A tryptophan on one of the helices is the most distinctive residue of this site on LYR motif-containing protein 9 from Digenea, offering a broad ring amid charged and aliphatic side chains. The binder was an antibody Fv. All structures and outcomes here were computed, and none was measured.

Target: MSTPRTPLGLYLYLLRKVRQLPPDVQEHYRHHIRQQFNSHADEDDAGRIQQIIHKAVDDMNWLLKKVRIEFTKNLF

Starting design: VH: QVQLQQPGAELVKPGASVKMSCKASGYTILTAEITWVKQRPGQGLEWIGDIFPFDGSTNYNEKFKSKATLTVDTSSSTAYMQLRSLTSEDSAVYYCARLTALREHLALAMDYWGQGTSVTVSS VL: DIVLTQSPVSLAVSLGQRATISCRASESLDLFGFNELYWYQQKPGQAPKLLIYRASNLQSGIPARFSGSGSRTDFTLTIHPVEADDVATYYCQQNRGGPLTFGGGTKLEIK

In silico complex, binder last:
Amino acid sequence: MSTPRTPLGLYLYLLRKVRQLPPDVQEHYRHHIRQQFNSHADEDDAGRIQQIIHKAVDDMNWLLKKVRIEFTKNLF
Amino acid sequence: QVQLQQPGAELVKPGASVKMSCKASGYTILTAEITWVKQRPGQGLEWIGDIFPFDGSTNYNEKFKSKATLTVDTSSSTAYMQLRSLTSEDSAVYYCARLTALREHLALAMDYWGQGTSVTVSS
Amino acid sequence: DIVLTQSPVSLAVSLGQRATISCRASESLDLFGFNELYWYQQKPGQAPKLLIYRASNLQSGIPARFSGSGSRTDFTLTIHPVEADDVATYYCQQNRGGPLTFGGGTKLEIK
């Protein structure tokens, strides 16, 4: 899955990643991702847009790393 | 009941290495990370790194990458930290703690701690 | 690295009164709507003990006289009423990103 380069690409990337979370938390993260996307909707500086994208991808990867422990509990 | 058992003290010489254990009981070690924390006398807490026994993956504080090595033996439910090239700056209490997902939206917290291993580096 | 600054460094509180401990972060601790701020109690000679997770959630087995509040960069641990058993050093800790970091600690004494 390639790293997103545009705001819409980021939004779709994050929504796909949310599907890897336990079902009971997914709506919380979808709602918050939509809020973050809307809060940056007026940003037009190309450099700042790329900083926002990079940070959002890093945050999602950190979240996925943090929750993978819960995933392994279902195996035992 | 969850317990993390650590040896109480280690006396070592400058330049040597020390390997300390953290034996887990009361839960399946594969279901949580083991994190390591340093506390020098009269000072605060400093995160060293963590290891996920399920797959052996590690995450280190950059400050400790050249100092510490984290390993785990899942068959004995024991995590290890090795500190190398010891100096007086390494004299501290070293804690292991269970880093687990608490049930409120999977918050990662250090919910159980060992009692710490006191390392003294002296010539 | 995210720096956590605690204040005061120490405080003395009469039994039955309110203790208030502050933790300020050098950047927001919000991660997808959760504030990743944790509070620990460390009594002399003992390991730290988890009190509060995600700013305001009381850990199982911790008395209700402990509470947490705050968001983003400004957080507070409140102990009310203070009891003799509460003599300890209190640490905040963040798990938002980068290396996990702790505040410098706040020592609570009974006056």
């Amino acid at each position: 899955m390639s790293t997103p380069r545009t705001p819409l690409g980021l939004y779709l990337y994050l929504l796909r990643k949310v599907r890897q979370l336990p079902p009971d938390v997914q709506e919380h993260y979808r709602h918050h991702i939509r809020q973050q996307f809307n809060s940056h909707a007026d940003e037009d500086d190309a450099g700042r847009i790329q900083q926002i994208i990079h940070k959002a991808v890093d945050d999602m990867n950190w979240l996925l790393k943090k929750v993978r422990i819960e995933f392994t509990k279902n195996l035992f | 009941q969850v317990q993390l058992q650590q040896p109480g003290a280690e006396l070592v010489k400058p330049g040597a290495s020390v390997k300390m254990s953290c034996k887990a009981s009361g839960y399946t070690i594969l279901t949580a990370e083991i994190t390591w924390v340093k506390q020098r006398p009269g000072q605060g807490l400093e995160w060293i790194g963590d290891i996920f026994p399920f797959d052996g993956s590690t995450n280190y504080n950059e400050k400790f990458k050249s100092k510490a090595t984290l390993t785990v033996d899942t068959s004995s439910s024991t995590a290890y930290m090795q500190l190398r090239s010891l100096t007086s700056e390494d004299s501290a209490v070293y804690y292991c703690a269970r880093l687990t997902a608490l049930r409120e939206h999977l918050a990662l917290a250090m919910d159980y701690w060992g009692q710490g291993t006191s390392v003294t580096v002296s010539s | 690295d995210i720096v956590l600054t605690q204040s005061p460094v120490s405080l003395a509180v009469s039994l039955g009164q309110r203790a208030t401990i502050s933790c300020r972060a050098s950047e927001s601790l919000d991660l997808f709507g959760f504030n990743e701020l944790y509070w620990y109690q460390q009594k002399p000679g003992q390991a730290p003990k988890l009190l509060i997770y995600r700013a305001s959630n009381l850990q199982s087995g911790i008395p209700a006289r402990f509470s947490g509040s705050g968001s983003r960069t400004d957080f507070t641990l409140t102990i009310h009423p203070v009891e003799a058993d509460d003599v300890a050093t209190y640490y905040c800790q963040q798990n938002r990103g980068g290396p996990l970091t702790f505040g410098g600690g706040t020592k609570l004494e009974i006056k």

H: and L: mark the heavy and light chains, numbered sequentially rather than by an antibody scheme. Unprefixed residues are the target's. Each trial was compared with the working design, the best so far.

Trial 1 combined H:D55E and L:R96Y. H:Asp55 formed a salt bridge with Arg68, and L:Arg96 formed one with Asp59 while sitting near the like-charged Lys55. The model found binding less likely. H:Glu55 kept its bridge, and L:Tyr96 hydrogen-bonded to Lys55 and Asp59, perhaps a poor trade for an ion pair.

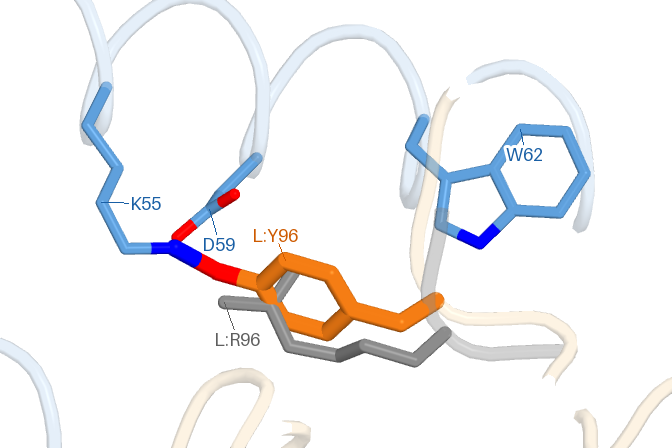
L:R96Y beside Lys55, Asp59 and Trp62, with the old side chain gray, the new one orange and target residues blue. Throughout, dashed lines are the polar contacts of just the one model drawn; the text goes by what most predictions agree on, which may be fewer bonds.

Trial 2 made H:T31L and L:G33L. H:Thr31 rested against Lys73 and Phe76, while L:Gly33 only grazed His28 and His32. Predicted binding became far less likely. The complex could not be placed reliably, so contacts offered no explanation.

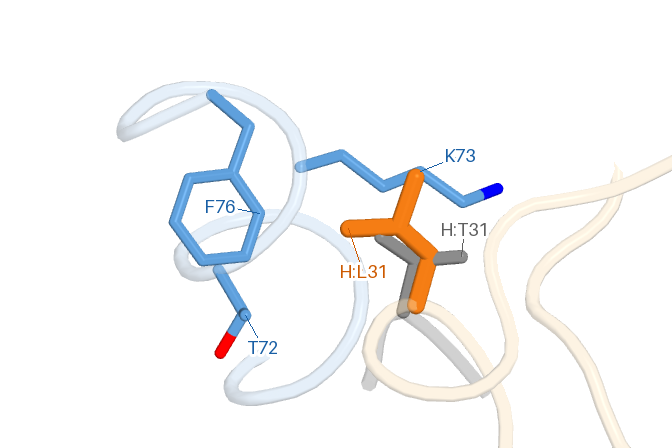
H:T31L with Thr72, Lys73 and Phe76.

In trial 3, H:L30V altered a contact with Phe76, and L:N95G a residue with a backbone hydrogen bond to Trp62. The modelled chance of binding hardly moved, and the working design stayed. Both interactions survived, suggesting that neither needed the original side chain.

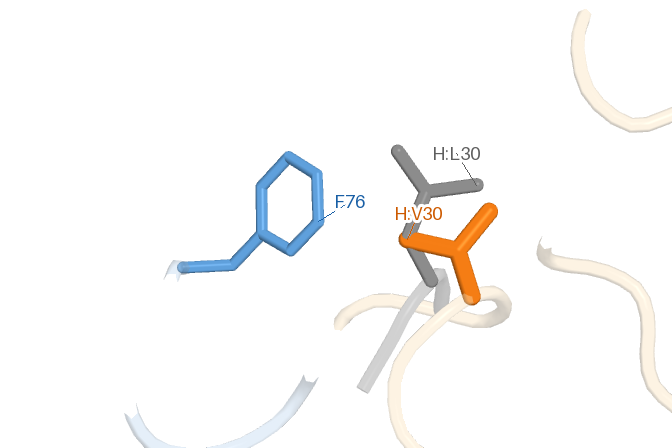
H:L30V next to Phe76.

Trial 4 paired H:F54Y with H:A101S. H:Phe54 lay against Thr72, Leu75 and Phe76, and H:Ala101 had only a backbone hydrogen bond to Lys73. By the model, binding was more likely, and both changes were carried forward. H:Tyr54 kept the ring's partners, while H:Ser101 added hydrogen bonds to Glu70 and Lys73, a plausible source of the gain.

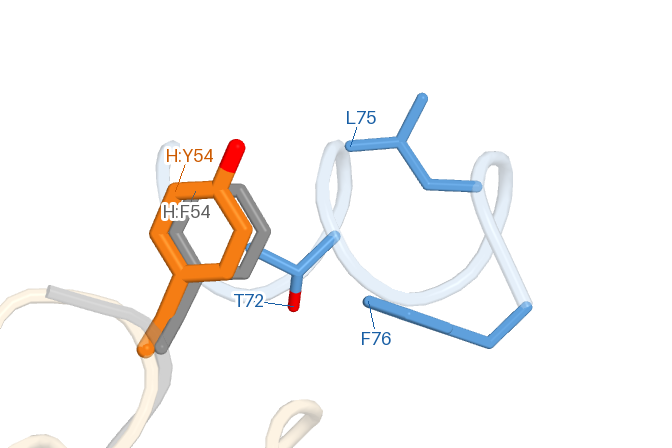
H:F54Y among Thr72, Leu75 and Phe76.

Trial 5 tried H:H105Y, H:L106N and L:F34L. H:His105 touched Val25 and His28, H:Leu106 touched Pro22 and Glu70, and L:Phe34 touched His28 and Tyr29. Binding came out about as likely in the model, and nothing was kept. H:Tyr105 and L:Leu34 retained that packing. H:Asn106 lost Pro22 but hydrogen-bonded to Glu70, so gains and losses may have cancelled.

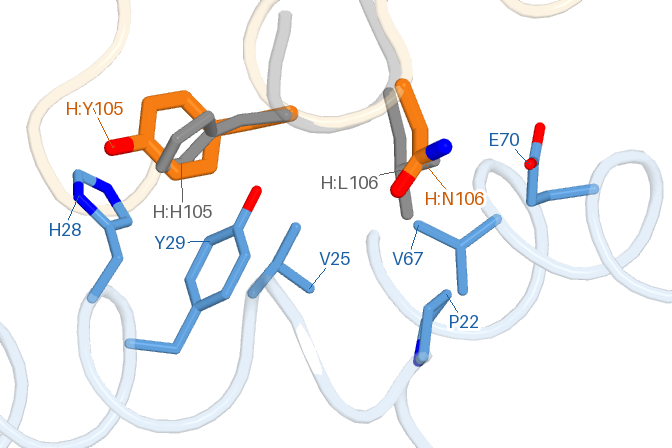
H:L106N and H:H105Y near Pro22, Val25, His28, Tyr29 and Glu70.

Trial 6 brought H:H105Q, H:L108Q and L:L31Y, at residues touching Val25 and His28, Lys66, and Asp59, respectively. This design was less likely to bind, by the model. L:Tyr31 reached Trp62 and Leu63 and hydrogen-bonded to the backbone of Asp59 and Leu63, but H:Gln105 lost His28. H:Gln108 bonded to the Lys66 backbone. The new polar bonds may not have repaid the cost of shedding water.

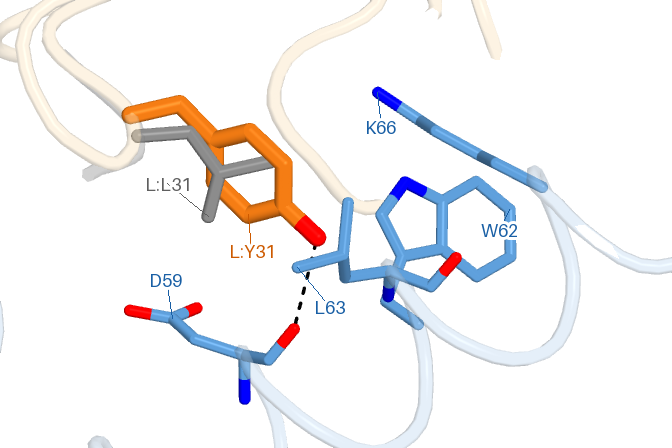
L:L31Y with Asp59, Trp62, Leu63 and Lys66.

Trial 7 used H:H105F and L:L31F, again replacing the histidine by Val25 and His28 and the leucine by Asp59. The predicted likelihood of binding rose, and both joined the working design. H:Phe105 preserved the histidine's contacts, and L:Phe31 extended to Trp62 and Leu63. Covering those hydrophobic residues without burying a hydroxyl probably helped.

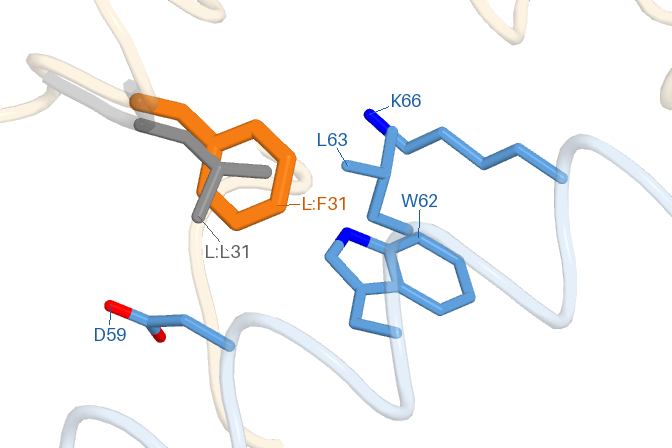
L:L31F with Asp59, Trp62, Leu63 and Lys66.

Trial 8 made H:T31S, beside Lys73 and Phe76, and H:L108R, where leucine now lay against Trp62, Lys66 and Ile69. The model judged binding much less likely. H:Ser31 scarcely reached its partners, and H:Arg108 kept only Lys66. Lost packing and a positive charge beside that lysine could each have hurt.

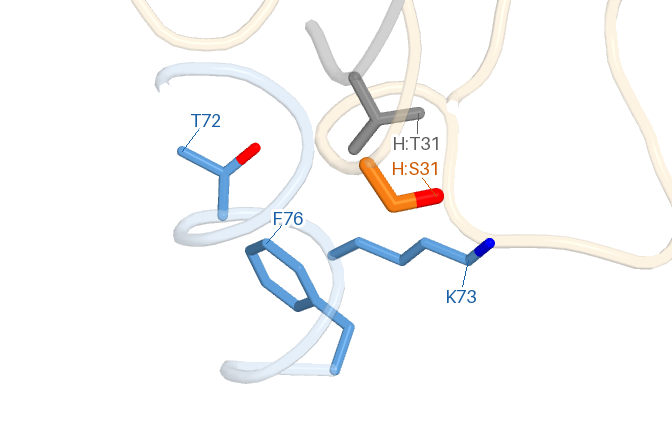
H:T31S near Thr72, Lys73 and Phe76.

Trial 9 combined H:T31Y, L:F32L and L:E36D. Besides the threonine's contacts with Lys73 and Phe76, these involved L:Phe32, nestled among Tyr29, His32, Ile33 and Asp59, and the salt bridge from L:Glu36 to Lys66. The computed chance of binding fell sharply. L:Asp36 held the bridge, but H:Tyr31 lost Lys73 and L:Leu32 touched only His28 and Tyr29. Leucine probably underfilled the ring's pocket.

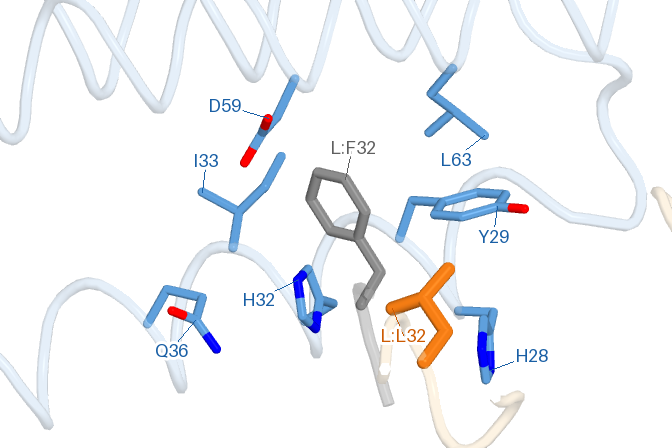
L:F32L among His28, Tyr29, His32, Ile33 and Asp59.

In trial 10 came H:F52W, H:S101F and H:L108R. H:Phe52 touched Arg68 and Ile69, H:Ser101 bonded to Glu70 and Lys73, and H:Leu108 spanned Trp62, Lys66 and Ile69. Binding was predicted to be less likely. H:Trp52 met only Thr72, H:Phe101 touched Ile69 and Glu70 without the hydrogen bonds, and H:Arg108 merely brushed Trp62. The larger side chains seemed to fit poorly.

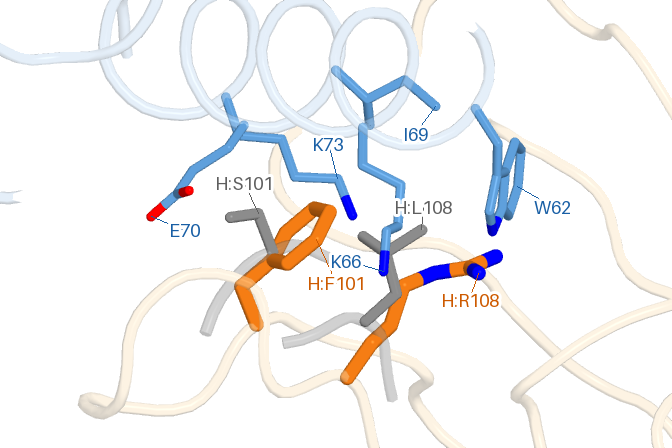
H:S101F and H:L108R with Trp62, Lys66, Ile69, Glu70 and Lys73.

Trial 11 tested L:F31L and L:N95Q. The phenylalanine covered Asp59, Trp62 and Leu63, and the asparagine also leaned on Trp62. The model rated the pair less likely to bind. L:Leu31 touched only Asp59 and L:Gln95 kept just the backbone bond, so uncovering Trp62 was the probable cost.

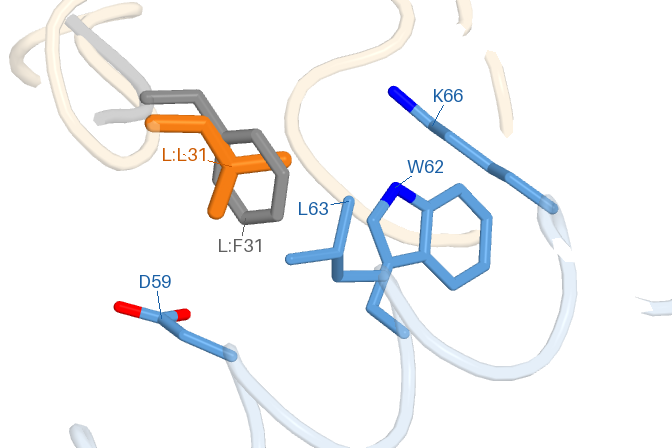
L:F31L with Asp59, Trp62, Leu63 and Lys66.

Trial 12 made H:Y54F, against Thr72, Leu75 and Phe76, and H:S101R, at the serine bonded to Glu70 and Lys73. The modelled likelihood of binding dropped. The pose shifted, H:Arg101 found no stable partner, and H:Phe54 kept only Leu75. Since phenylalanine had fitted there originally, the long arginine was the likelier cause.

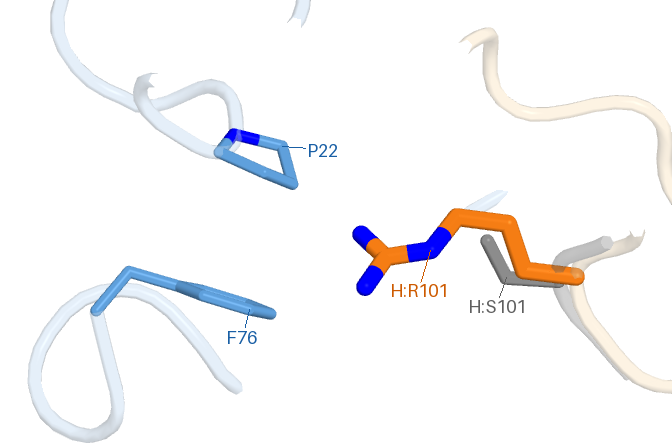
H:S101R with Pro22 and Phe76, the old binder laid onto the new pose.

Trial 13 introduced H:T28S, H:E33Y and H:F52Y. H:Thr28 touched Phe76, H:Glu33 formed a salt bridge with Lys65 and touched Ile69, and H:Phe52 met Arg68 and Ile69. Binding became less likely, by the model. H:Ser28 hardly reached Phe76, and H:Tyr52 added a hydrogen bond to Thr72. H:Tyr33 gave up the bridge, which may have outweighed that addition.

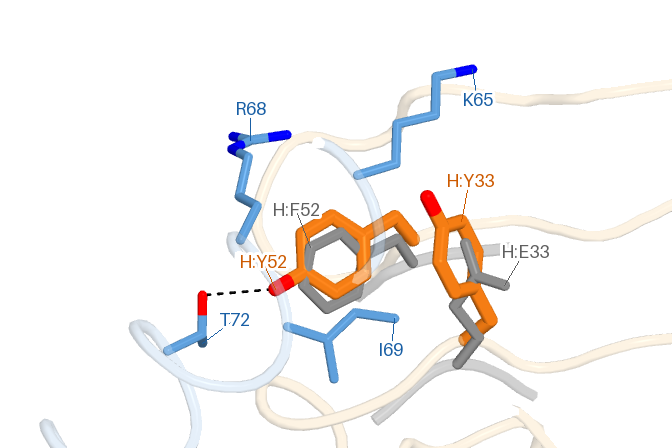
H:F52Y and H:E33Y near Lys65, Arg68, Ile69 and Thr72.

Trial 14 combined H:T28N, H:S101V and L:G98P. The threonine touched Phe76, the serine bonded to Glu70 and Lys73, and the glycine had no lasting contact. The model found this design more likely to bind, and all three were kept. H:Asn28 only skimmed Phe76, but H:Val101 nestled against Lys66, Ile69 and Glu70 while keeping the backbone bond to Lys73. L:Pro98 and L:Leu100 met Trp62. The added nonpolar contact probably helped, and proline may have stiffened its loop.

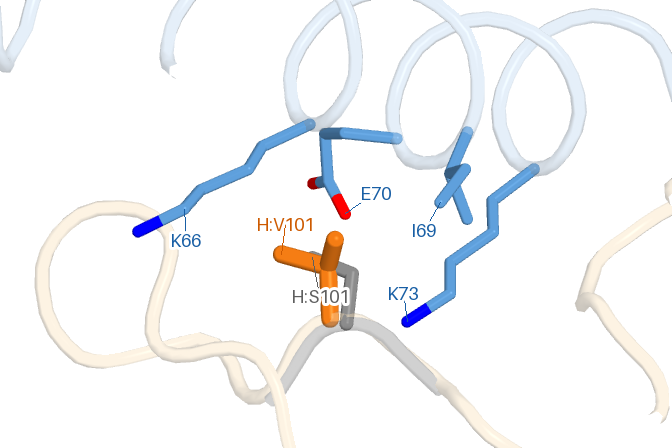
H:S101V among Lys66, Ile69, Glu70 and Lys73.

Trial 15 tried H:L106V and L:F31Y. The leucine spanned Pro22, Lys66 and Glu70, and the ring covered Asp59, Trp62 and Leu63. Predicted binding was far less likely. H:Val106 retained only Lys66, while L:Tyr31 kept the ring's contacts and added the hydrogen bonds seen in trial 6. Lost reach or a poorly accommodated hydroxyl could explain it.

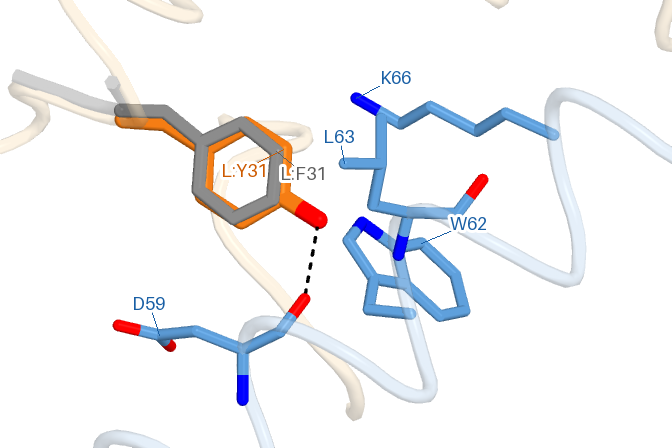
L:F31Y with Asp59, Trp62, Leu63 and Lys66.

Trial 16 made H:D50N, at an aspartate paired with Lys65, plus H:L106I and L:F31M at the two positions just described. The chance of binding fell steeply in the model. Lys65 lost its bridges to both H:Asp50 and H:Glu33, H:Ile106 traded Pro22 and Glu70 for Val67, and L:Met31 missed Leu63. Any of these losses may have contributed.

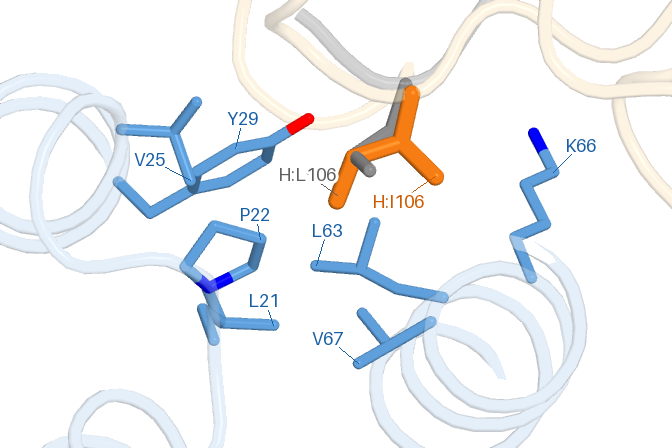
H:L106I near Pro22, Leu63, Lys66 and Val67.

Trial 17 paired H:V101A, against Lys66, Ile69 and Glu70, with L:R96Y, at the bridge to Asp59. By the model, binding was much less likely. H:Ala101 kept only its backbone bond, and L:Tyr96 hydrogen-bonded to Lys55 but lost Asp59. Removing packing and an ion pair together was probably the reason.

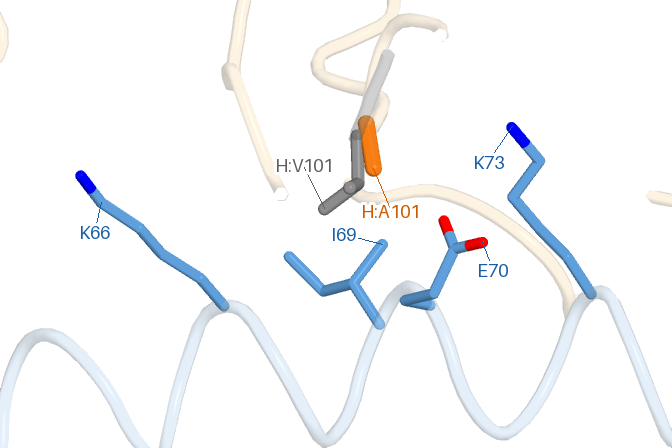
H:V101A with Lys66, Ile69, Glu70 and Lys73.

The best design was that of trial 14, carrying H:T28N, H:F54Y, H:A101V, H:H105F, L:L31F and L:G98P. It had a confidently modelled interface and was predicted to be far more likely to bind than the start.

Final design: VH: QVQLQQPGAELVKPGASVKMSCKASGYNILTAEITWVKQRPGQGLEWIGDIFPYDGSTNYNEKFKSKATLTVDTSSSTAYMQLRSLTSEDSAVYYCARLTVLREFLALAMDYWGQGTSVTVSS VL: DIVLTQSPVSLAVSLGQRATISCRASESLDFFGFNELYWYQQKPGQAPKLLIYRASNLQSGIPARFSGSGSRTDFTLTIHPVEADDVATYYCQQNRGPPLTFGGGTKLEIK

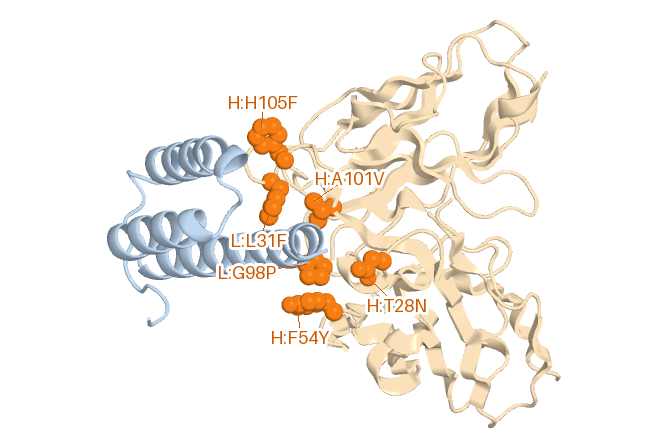
The final complex, with the target pale blue, the binder pale orange and side chains that differ from the start as orange spheres.

No change was tested alone, so the preferences are inferences. The predictions favored nonpolar cover around Trp62 from L:Phe31, L:Pro98, L:Leu100 and H:Leu108. They favored aromatic rings at L:Phe32 by Tyr29 and Ile33, H:Phe105 by Val25, H:Phe52 by Ile69 and H:Tyr54 by Phe76. Compact side chains suited H:Val101 and H:Thr31, while H:Leu106 offered the reach to span Pro22 and Glu70.

The favored designs also kept their ion pairs: H:Glu33 and H:Asp50 with Lys65, H:Asp55 with Arg68, L:Glu36 with Lys66, and L:Arg96 with Asp59. The predictions argued against trading these for neutral groups, adding a hydroxyl to L:Phe31, shrinking L:Phe32, replacing H:Thr31, putting bulky residues at H:101, or placing beta-branched ones at H:106 or polar ones at H:108.